Researcher: A tyrosine on an exposed strand sits in the middle of this site, offering both an aromatic face and a hydroxyl. The target is a thioesterase domain-containing protein from Candidatus Giovannonibacteria, possibly just one domain of it, and the binder is an 88-residue minibinder.

Target: MKLTEKNIQKLKKEFFEWPATKSHNLTLNELHRGKAEAYLLLTNIVLTPHPIPMVNGLMIATMSSMVGVYAVKTLISDEYPVLITSHPIKLFEPTVLDEKSLIIKTWVTNNRKARSDVISVAAQIISYNGRLKAKCIFYYKIVPKETMEHRLLSLTKQ

Starting binder: SLEELFEQYPKEKQKKIEDSAKKFLKEFMAAQAKKAKAKGEKPDPNGKLRFDGREFLETLYDKADKKGFSRDESILVVYLAIQIKNNQ

Backbone model:
């Protein structure tokens, strides 16, 4: 797919309107060929059961995988990226609400060279003050649109 | 949601937050355009400047802090600035 300004705005709108991103204050900042960057605005949403409110590390991983979907979407058309596996997330230090925001940077590391239907995406998560919070690698299977639609109809037929 | 948090503020505070988001975004984009010109870069005909997301957040949070916004108010300023930027 050619990455045009029209396609970028379409993807940004799609991301912004996605219910999961709205409920978690995840906002897409930049899209480039094979890259996506988002802000995670830290409110009193998901806290660990601690005396100090901290962001759940698995939530950081989940948000990063959603951003990574859009890094993949800059390289495909008429196909759906489906997360199939990841490396365990590496957490370097806790994130507290007083840090206000995280930046989630994702980029494609292997565009189908080893397998024609799998794309790998690296993620790096930093605070806006530059502190490294986490890293992860995600693997997405690229499923043709017709295949995905047929499977979804089968699952929802009831 | 951040929209629900925003709506809980008095209307006067809502206007101050919204006006500050517009002002801070305008100031940031103007500074970025000046930096790009100083480096000899041609203006993007669509007015789309690329900038570091960390620089964006640092700058806006610093401006909000200097204006006396609380933590939640600062997040709302940044949120609205992002919304304005994405609709341009």
């Amino acid at each position: 797919m050619k990455l045009t300004e029209k396609n970028i705005q379409k993807l940004k709108k799609e991301f912004f309107e996605w219910p999961a991103t709205k409920s978690h204050n995840l906002t897409l900042n930049e899209l480039h060929r094979g890259k996506a960057e988002a802000y995670l605005l830290l409110t009193n949403i998901v806290l660990t059961p601690h005396p100090i409110p901290m962001v759940n590390g698995l939530m950081i991983a989940t948000m990063s995988s959603m951003v990574g979907v859009y890094a993949v979407k800059t390289l495909i058309s008429d196909e759906y990226p489906v997360l199939i596996t990841s490396h365990p997330i590496k957490l370097f230090e806790p994130t507290v609400l007083d840090e206000k925001s995280l930046i989630i940077k994702t980029w494609v590391t292997n565009n189908r060279k080893a397998r024609s239907d799998v794309i790998s995406v690296a993620a790096q998560i930093i605070s806006y003050n530059g502190r490294l919070k986490a890293k992860c690698i995600f693997y997405y299977k690229i499923v043709p649109k017709e295949t995905m639609e047929h499977r979804l109809l089968s699952l929802t037929k009831q | 949601s951040l929209e629900e948090l925003f709506e809980q503020y008095p209307k006067e505070k809502q206007k101050k937050i919204e006006d500050s988001a517009k002002k801070f975004l305008k100031e940031f984009m103007a500074a970025q355009a000046k930096k790009a010109k100083a480096k000899g870069e041609k203006p993007d005909p669509n007015g789309k400047l690329r900038f570091d997301g960390r620089e964006f957040l640092e700058t806006l949070y610093d401006k909000a802090d200097k204006k006396g916004f609380s933590r939640d108010e600062s997040i709302l300023v940044v949120y609205l600035a992002i919304q304005i930027k994405n609709n341009q």

Modeller: That tyrosine is the target's Y39. The binder's third helix lies against it and reaches Y128, while the fourth covers T27, L41 and K100. Every structure and binding effect here is a computed judgement, not a measurement.

Researcher: The first round changes the binder by K39R+R50K+E58N. What happens?

Modeller: The prediction is about level. Binder position 39, in the second helix, has no steady target contact either way. Loop residue 50 still touches the target's H32 but loses its hydrogen bond, while N58 gains one to the target's Y128 backbone. These may offset each other. The starting design remains the incumbent.

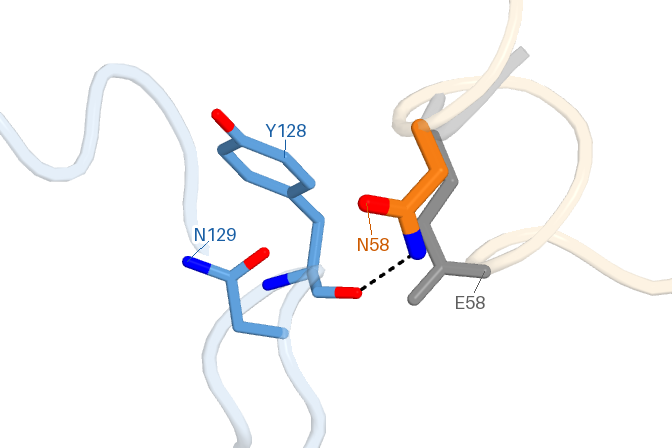
E58N beside target Y128 and N129, with the old side chain gray, the new one orange and target residues blue. The close-ups each come from a single predicted structure, whose polar contacts are dashed; the text goes by what most predictions agree on, which may be fewer bonds.

Researcher: What about G53S, in the third helix?

Modeller: It comes out ahead in the prediction and becomes the incumbent. Glycine only grazes the target, whereas serine rests against Y39 and I103 and hydrogen-bonds to N29, E37 and Y39. A small hydroxyl-bearing side chain seems to fill a gap lined with polar partners. Elsewhere, binder D72 gains a hydrogen bond to T43, and binder Y61 loses one to S101.

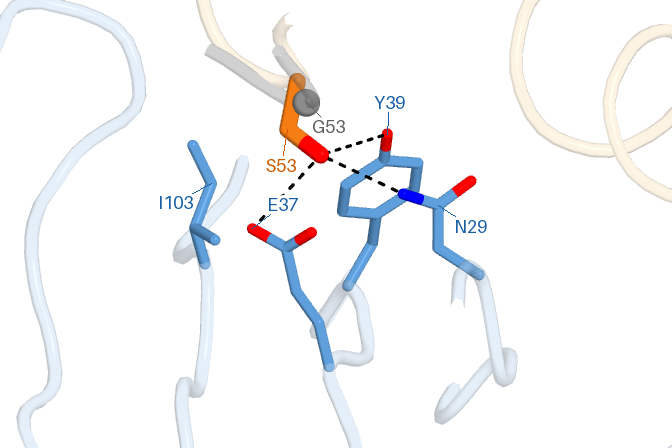
G53S with target N29, E37, Y39 and I103.

Researcher: And S1T+K85S+N86S, near the binder's two ends?

Modeller: The modelled interface deteriorates sharply, leaving no reliable placement of the binder. In the incumbent, S1 hardly meets the target, K85 hydrogen-bonds to N29 despite the like charge of nearby K12, and N86 bonds to the L28 backbone. Serines may be too short for those links, but no single change can be blamed.

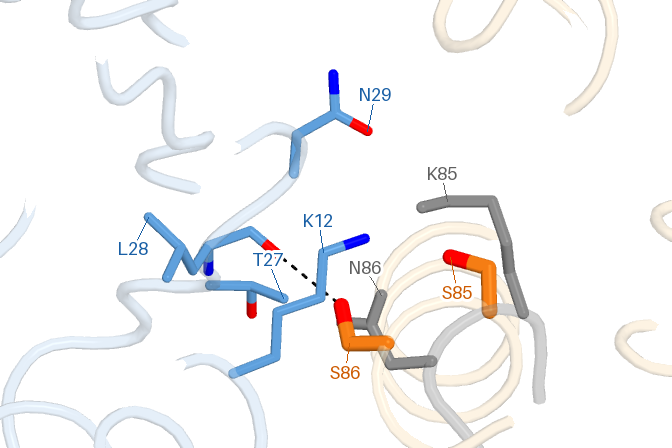
N86S and K85S with target K12, T27, L28 and N29.

Researcher: How does F56L fare in the third helix?

Modeller: It is predicted to bind worse. Phenylalanine lies against the target's Y39, which leucine only brushes. Although both are hydrophobic, the broad ring probably covers the tyrosine better.

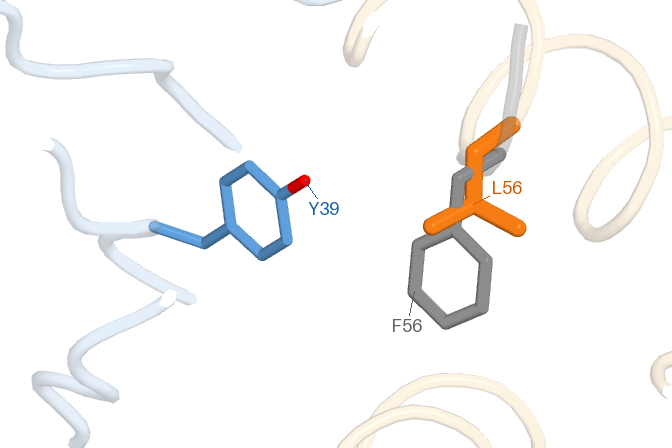
F56L beside target Y39.

Researcher: Further along that helix, Y61L?

Modeller: That falls far behind in the prediction. Tyrosine contacts the target's K100, S101 and Y128, and leucine loses S101. The incumbent has no hydrogen bond from Y61 to lose, so the ring's reach and shape are the likelier explanation.

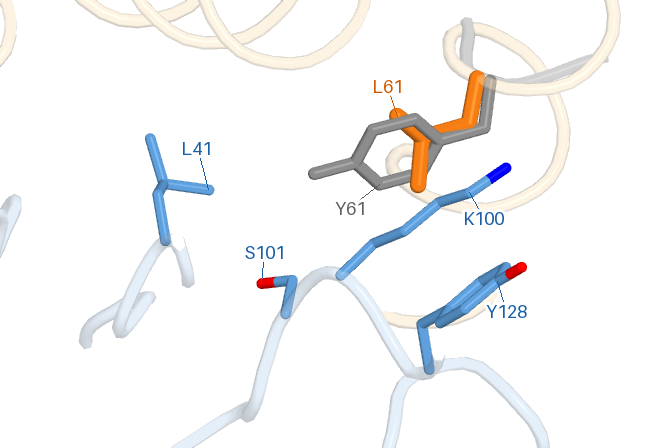
Y61L with target L41, K100, S101 and Y128.

Researcher: What of L2Y+I82F+Q83L, in the first and fourth helices?

Modeller: Predicted binding is much worse. Y2 adds a hydrogen bond to the target's N25 backbone, F82 spreads beyond T27 and Y39 onto L28 and N29, and L83 still meets F16. Those gains don't explain the decline, though the larger rings might disturb the fit.

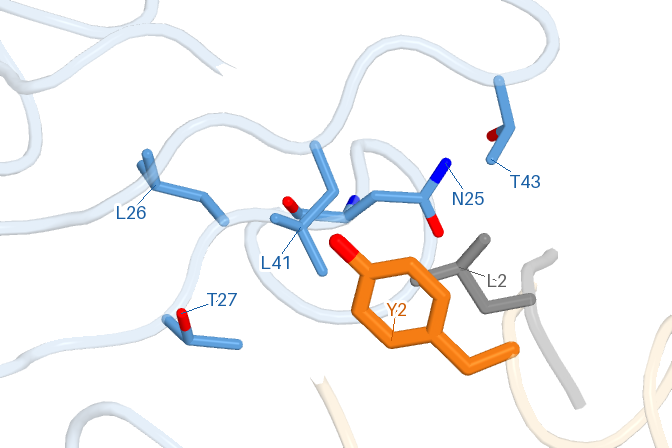
L2Y with target N25, L26, T27, L41 and T43.

Researcher: And L2F alone?

Modeller: The modelled interface deteriorates. Phenylalanine keeps leucine's contacts with the target's N25 and L41 and adds T43, so lost contact isn't the reason. An aromatic ring may simply fit this spot less well.

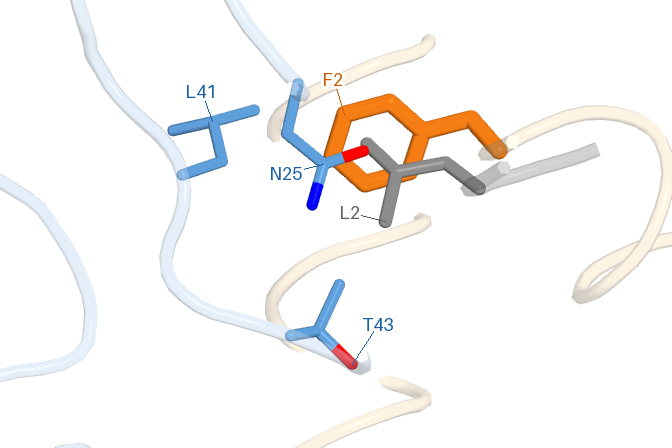
L2F with target N25, L41 and T43.

Researcher: Next is R54A+L57A+I75N, across the third and fourth helices.

Modeller: The prediction holds roughly steady, so the incumbent stays. A54 gives up arginine's packing around the target's I103, I126 and G130 and its bond to the N129 backbone. A57 loses I103 but keeps Y39 and Y128. N75 still touches L41 and trades its other packing for hydrogen bonds to the L42 and K100 backbones, which may compensate.

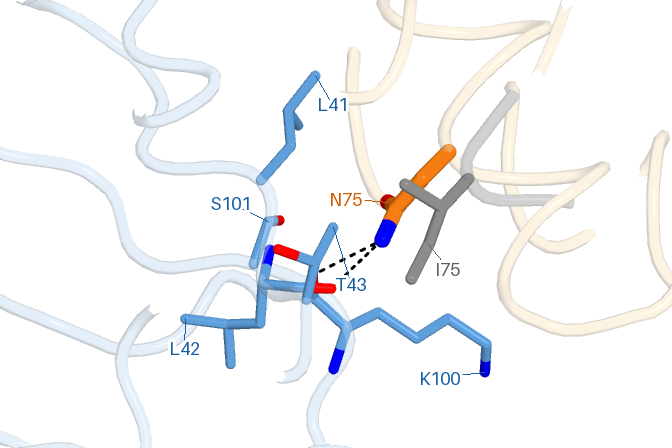
I75N with target L41, L42, T43, K100 and S101.

Researcher: What does L2A+Y79F+I82L do?

Modeller: It comes out behind in the prediction. A2 loses its packing against the target's N25 and L41, making only a backbone hydrogen bond to N25. In the fourth helix, F79 and L82 keep their predecessors' partners. Lost hydrophobic cover at position 2 is a plausible cause, but it isn't isolated.

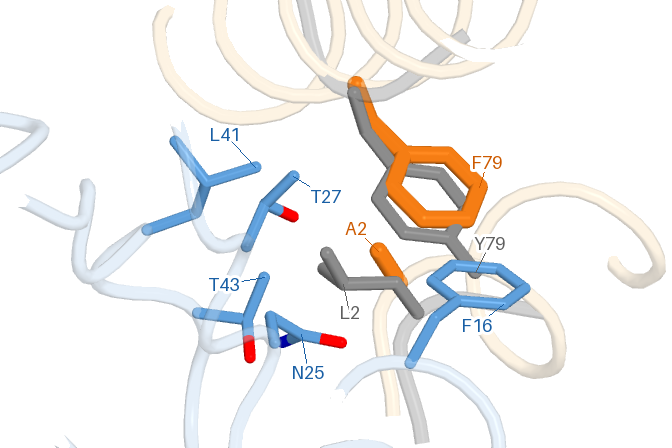
L2A and Y79F with target F16, N25, T27, L41 and T43.

Researcher: And I82V by itself?

Modeller: It is predicted to bind better and takes over as incumbent. Valine keeps the target's Y39, while binder Y79 now reaches T27, which isoleucine had touched. Binder Y61 regains its S101 hydrogen bond, and K85 adds one to the N29 backbone. The smaller side chain may let the helices settle closer. The D72 bond to T43 disappears, as in several weaker designs, so it seems a poor guide to outcome.

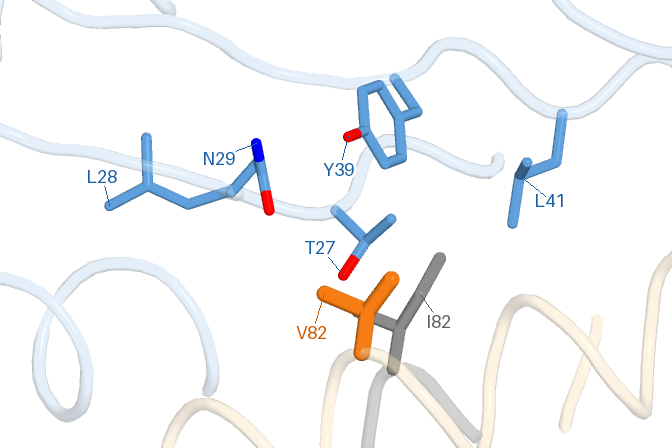
I82V with target T27, L28, N29, Y39 and L41.

Researcher: How about R50P+Y79F+N86Q?

Modeller: The modelled interface deteriorates greatly. Proline loses arginine's hydrogen bond to the target's H32 and could restrict the loop. F79 keeps L41 but loses T27, and Q86 keeps the L28 backbone bond but loses asparagine's bond to K12. Any of these could contribute.

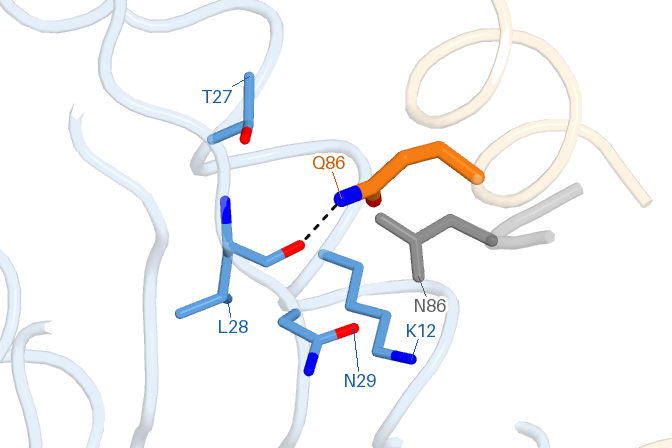
N86Q with target K12, T27, L28 and N29.

Researcher: Then E58A+R71N+Q83I, in the third and fourth helices?

Modeller: The modelled interface improves, making this the incumbent. A58 still touches the target's Y128. N71 gives up L97, keeps K100 and hydrogen-bonds to D98, while I83 puts a hydrophobic side chain against F16. Binder D72 also regains T43. Removing a positive charge beside K100 may help, as may the nonpolar partner for F16, but the credit can't be divided.

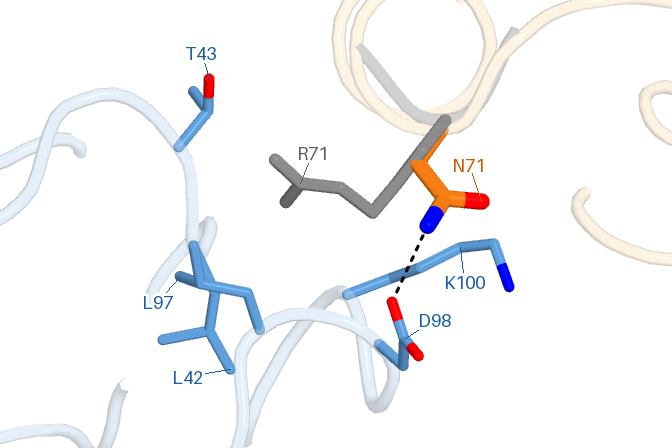
R71N with target L42, T43, L97, D98 and K100.

Researcher: What follows from A58K+Y61F+V82I?

Modeller: It lands far behind in the prediction. K58 still meets the target's Y128. F61 keeps tyrosine's packing but has no hydroxyl for S101, and I82 restores the bulk whose removal helped earlier. The N71 bond also moves from D98 to K100. The missing hydroxyl and added bulk are both suspects.

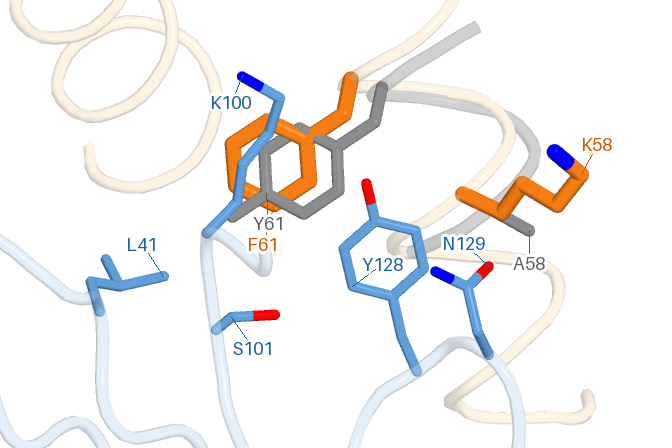
Y61F and A58K with target L41, K100, S101, Y128 and N129.

Researcher: And S74Q, in the fourth helix?

Modeller: Predicted binding is essentially unchanged, and the incumbent stands. Serine has no steady target contact, whereas glutamine reaches K100 and hydrogen-bonds to it. A bond between flexible side chains may barely repay the cost of ordering them.

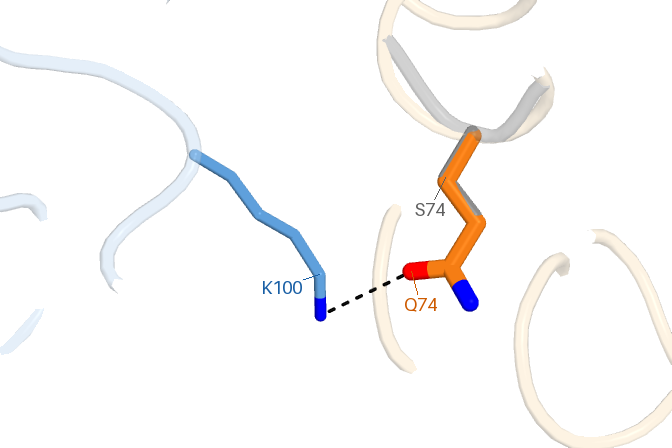
S74Q beside target K100.

Researcher: What about N71Q nearby?

Modeller: It ties, roughly, in the prediction, so N71 stays. Glutamine still lies against the target's K100 and bonds to the L97 backbone instead of D98. Either neutral amide appears to suit this spot.

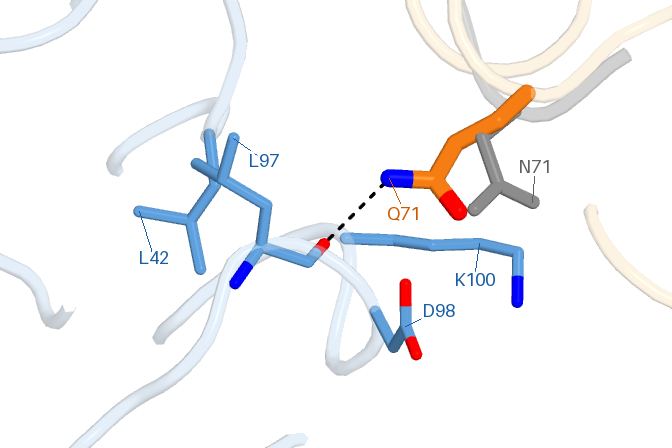
N71Q with target L42, L97, D98 and K100.

Researcher: And F51H, in the loop before the third helix?

Modeller: It is predicted to bind worse. Phenylalanine only skims the target's N29 and Y39, and histidine skims E30 instead. Binder K48 loses its salt bridge to E5, suggesting that F51 helps position the loop.

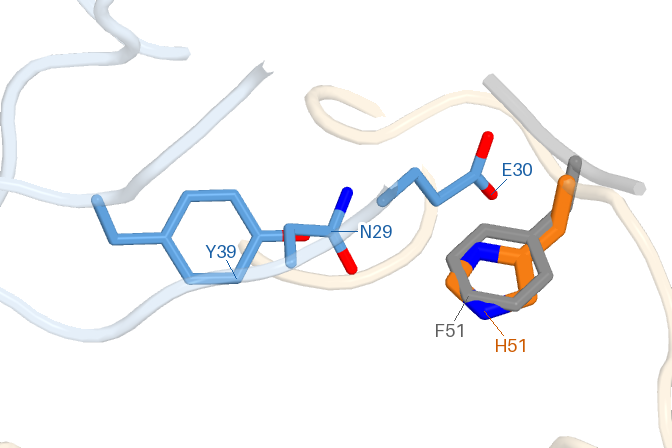
F51H with target N29, E30 and Y39.

Researcher: Which design is best overall?

Modeller: The one carrying G53S+E58A+R71N+I82V+Q83I. It is predicted to bind far better than the start, with a confidently modelled interface.

Final binder: SLEELFEQYPKEKQKKIEDSAKKFLKEFMAAQAKKAKAKGEKPDPNGKLRFDSREFLATLYDKADKKGFSNDESILVVYLAVIIKNNQ

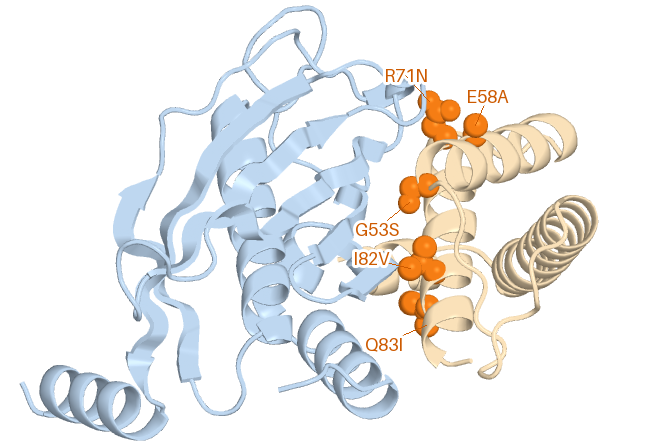
The final complex, with the target pale blue, the binder pale orange and side chains differing from the start as orange spheres.

Researcher: So what does this target want from a binder?

Modeller: Around the target's Y39, the predictions favor a small serine at binder position 53, an aromatic ring at 56 and a compact valine at 82. They favor tyrosine at 61 against K100, S101 and Y128, leucine at 2 against L41, and phenylalanine at loop position 51.

With less certainty, since these changed in groups, they favor a neutral amide at 71, alanine at 58, isoleucine at 83 against F16, and keeping R50, Y79, K85 and N86. Positions 54, 57 and 75 tolerate a joint change. The predictions argue against aromatics at 2, extra bulk at 82, leucine at 56 or 61, and assuming that an added contact means a better fit.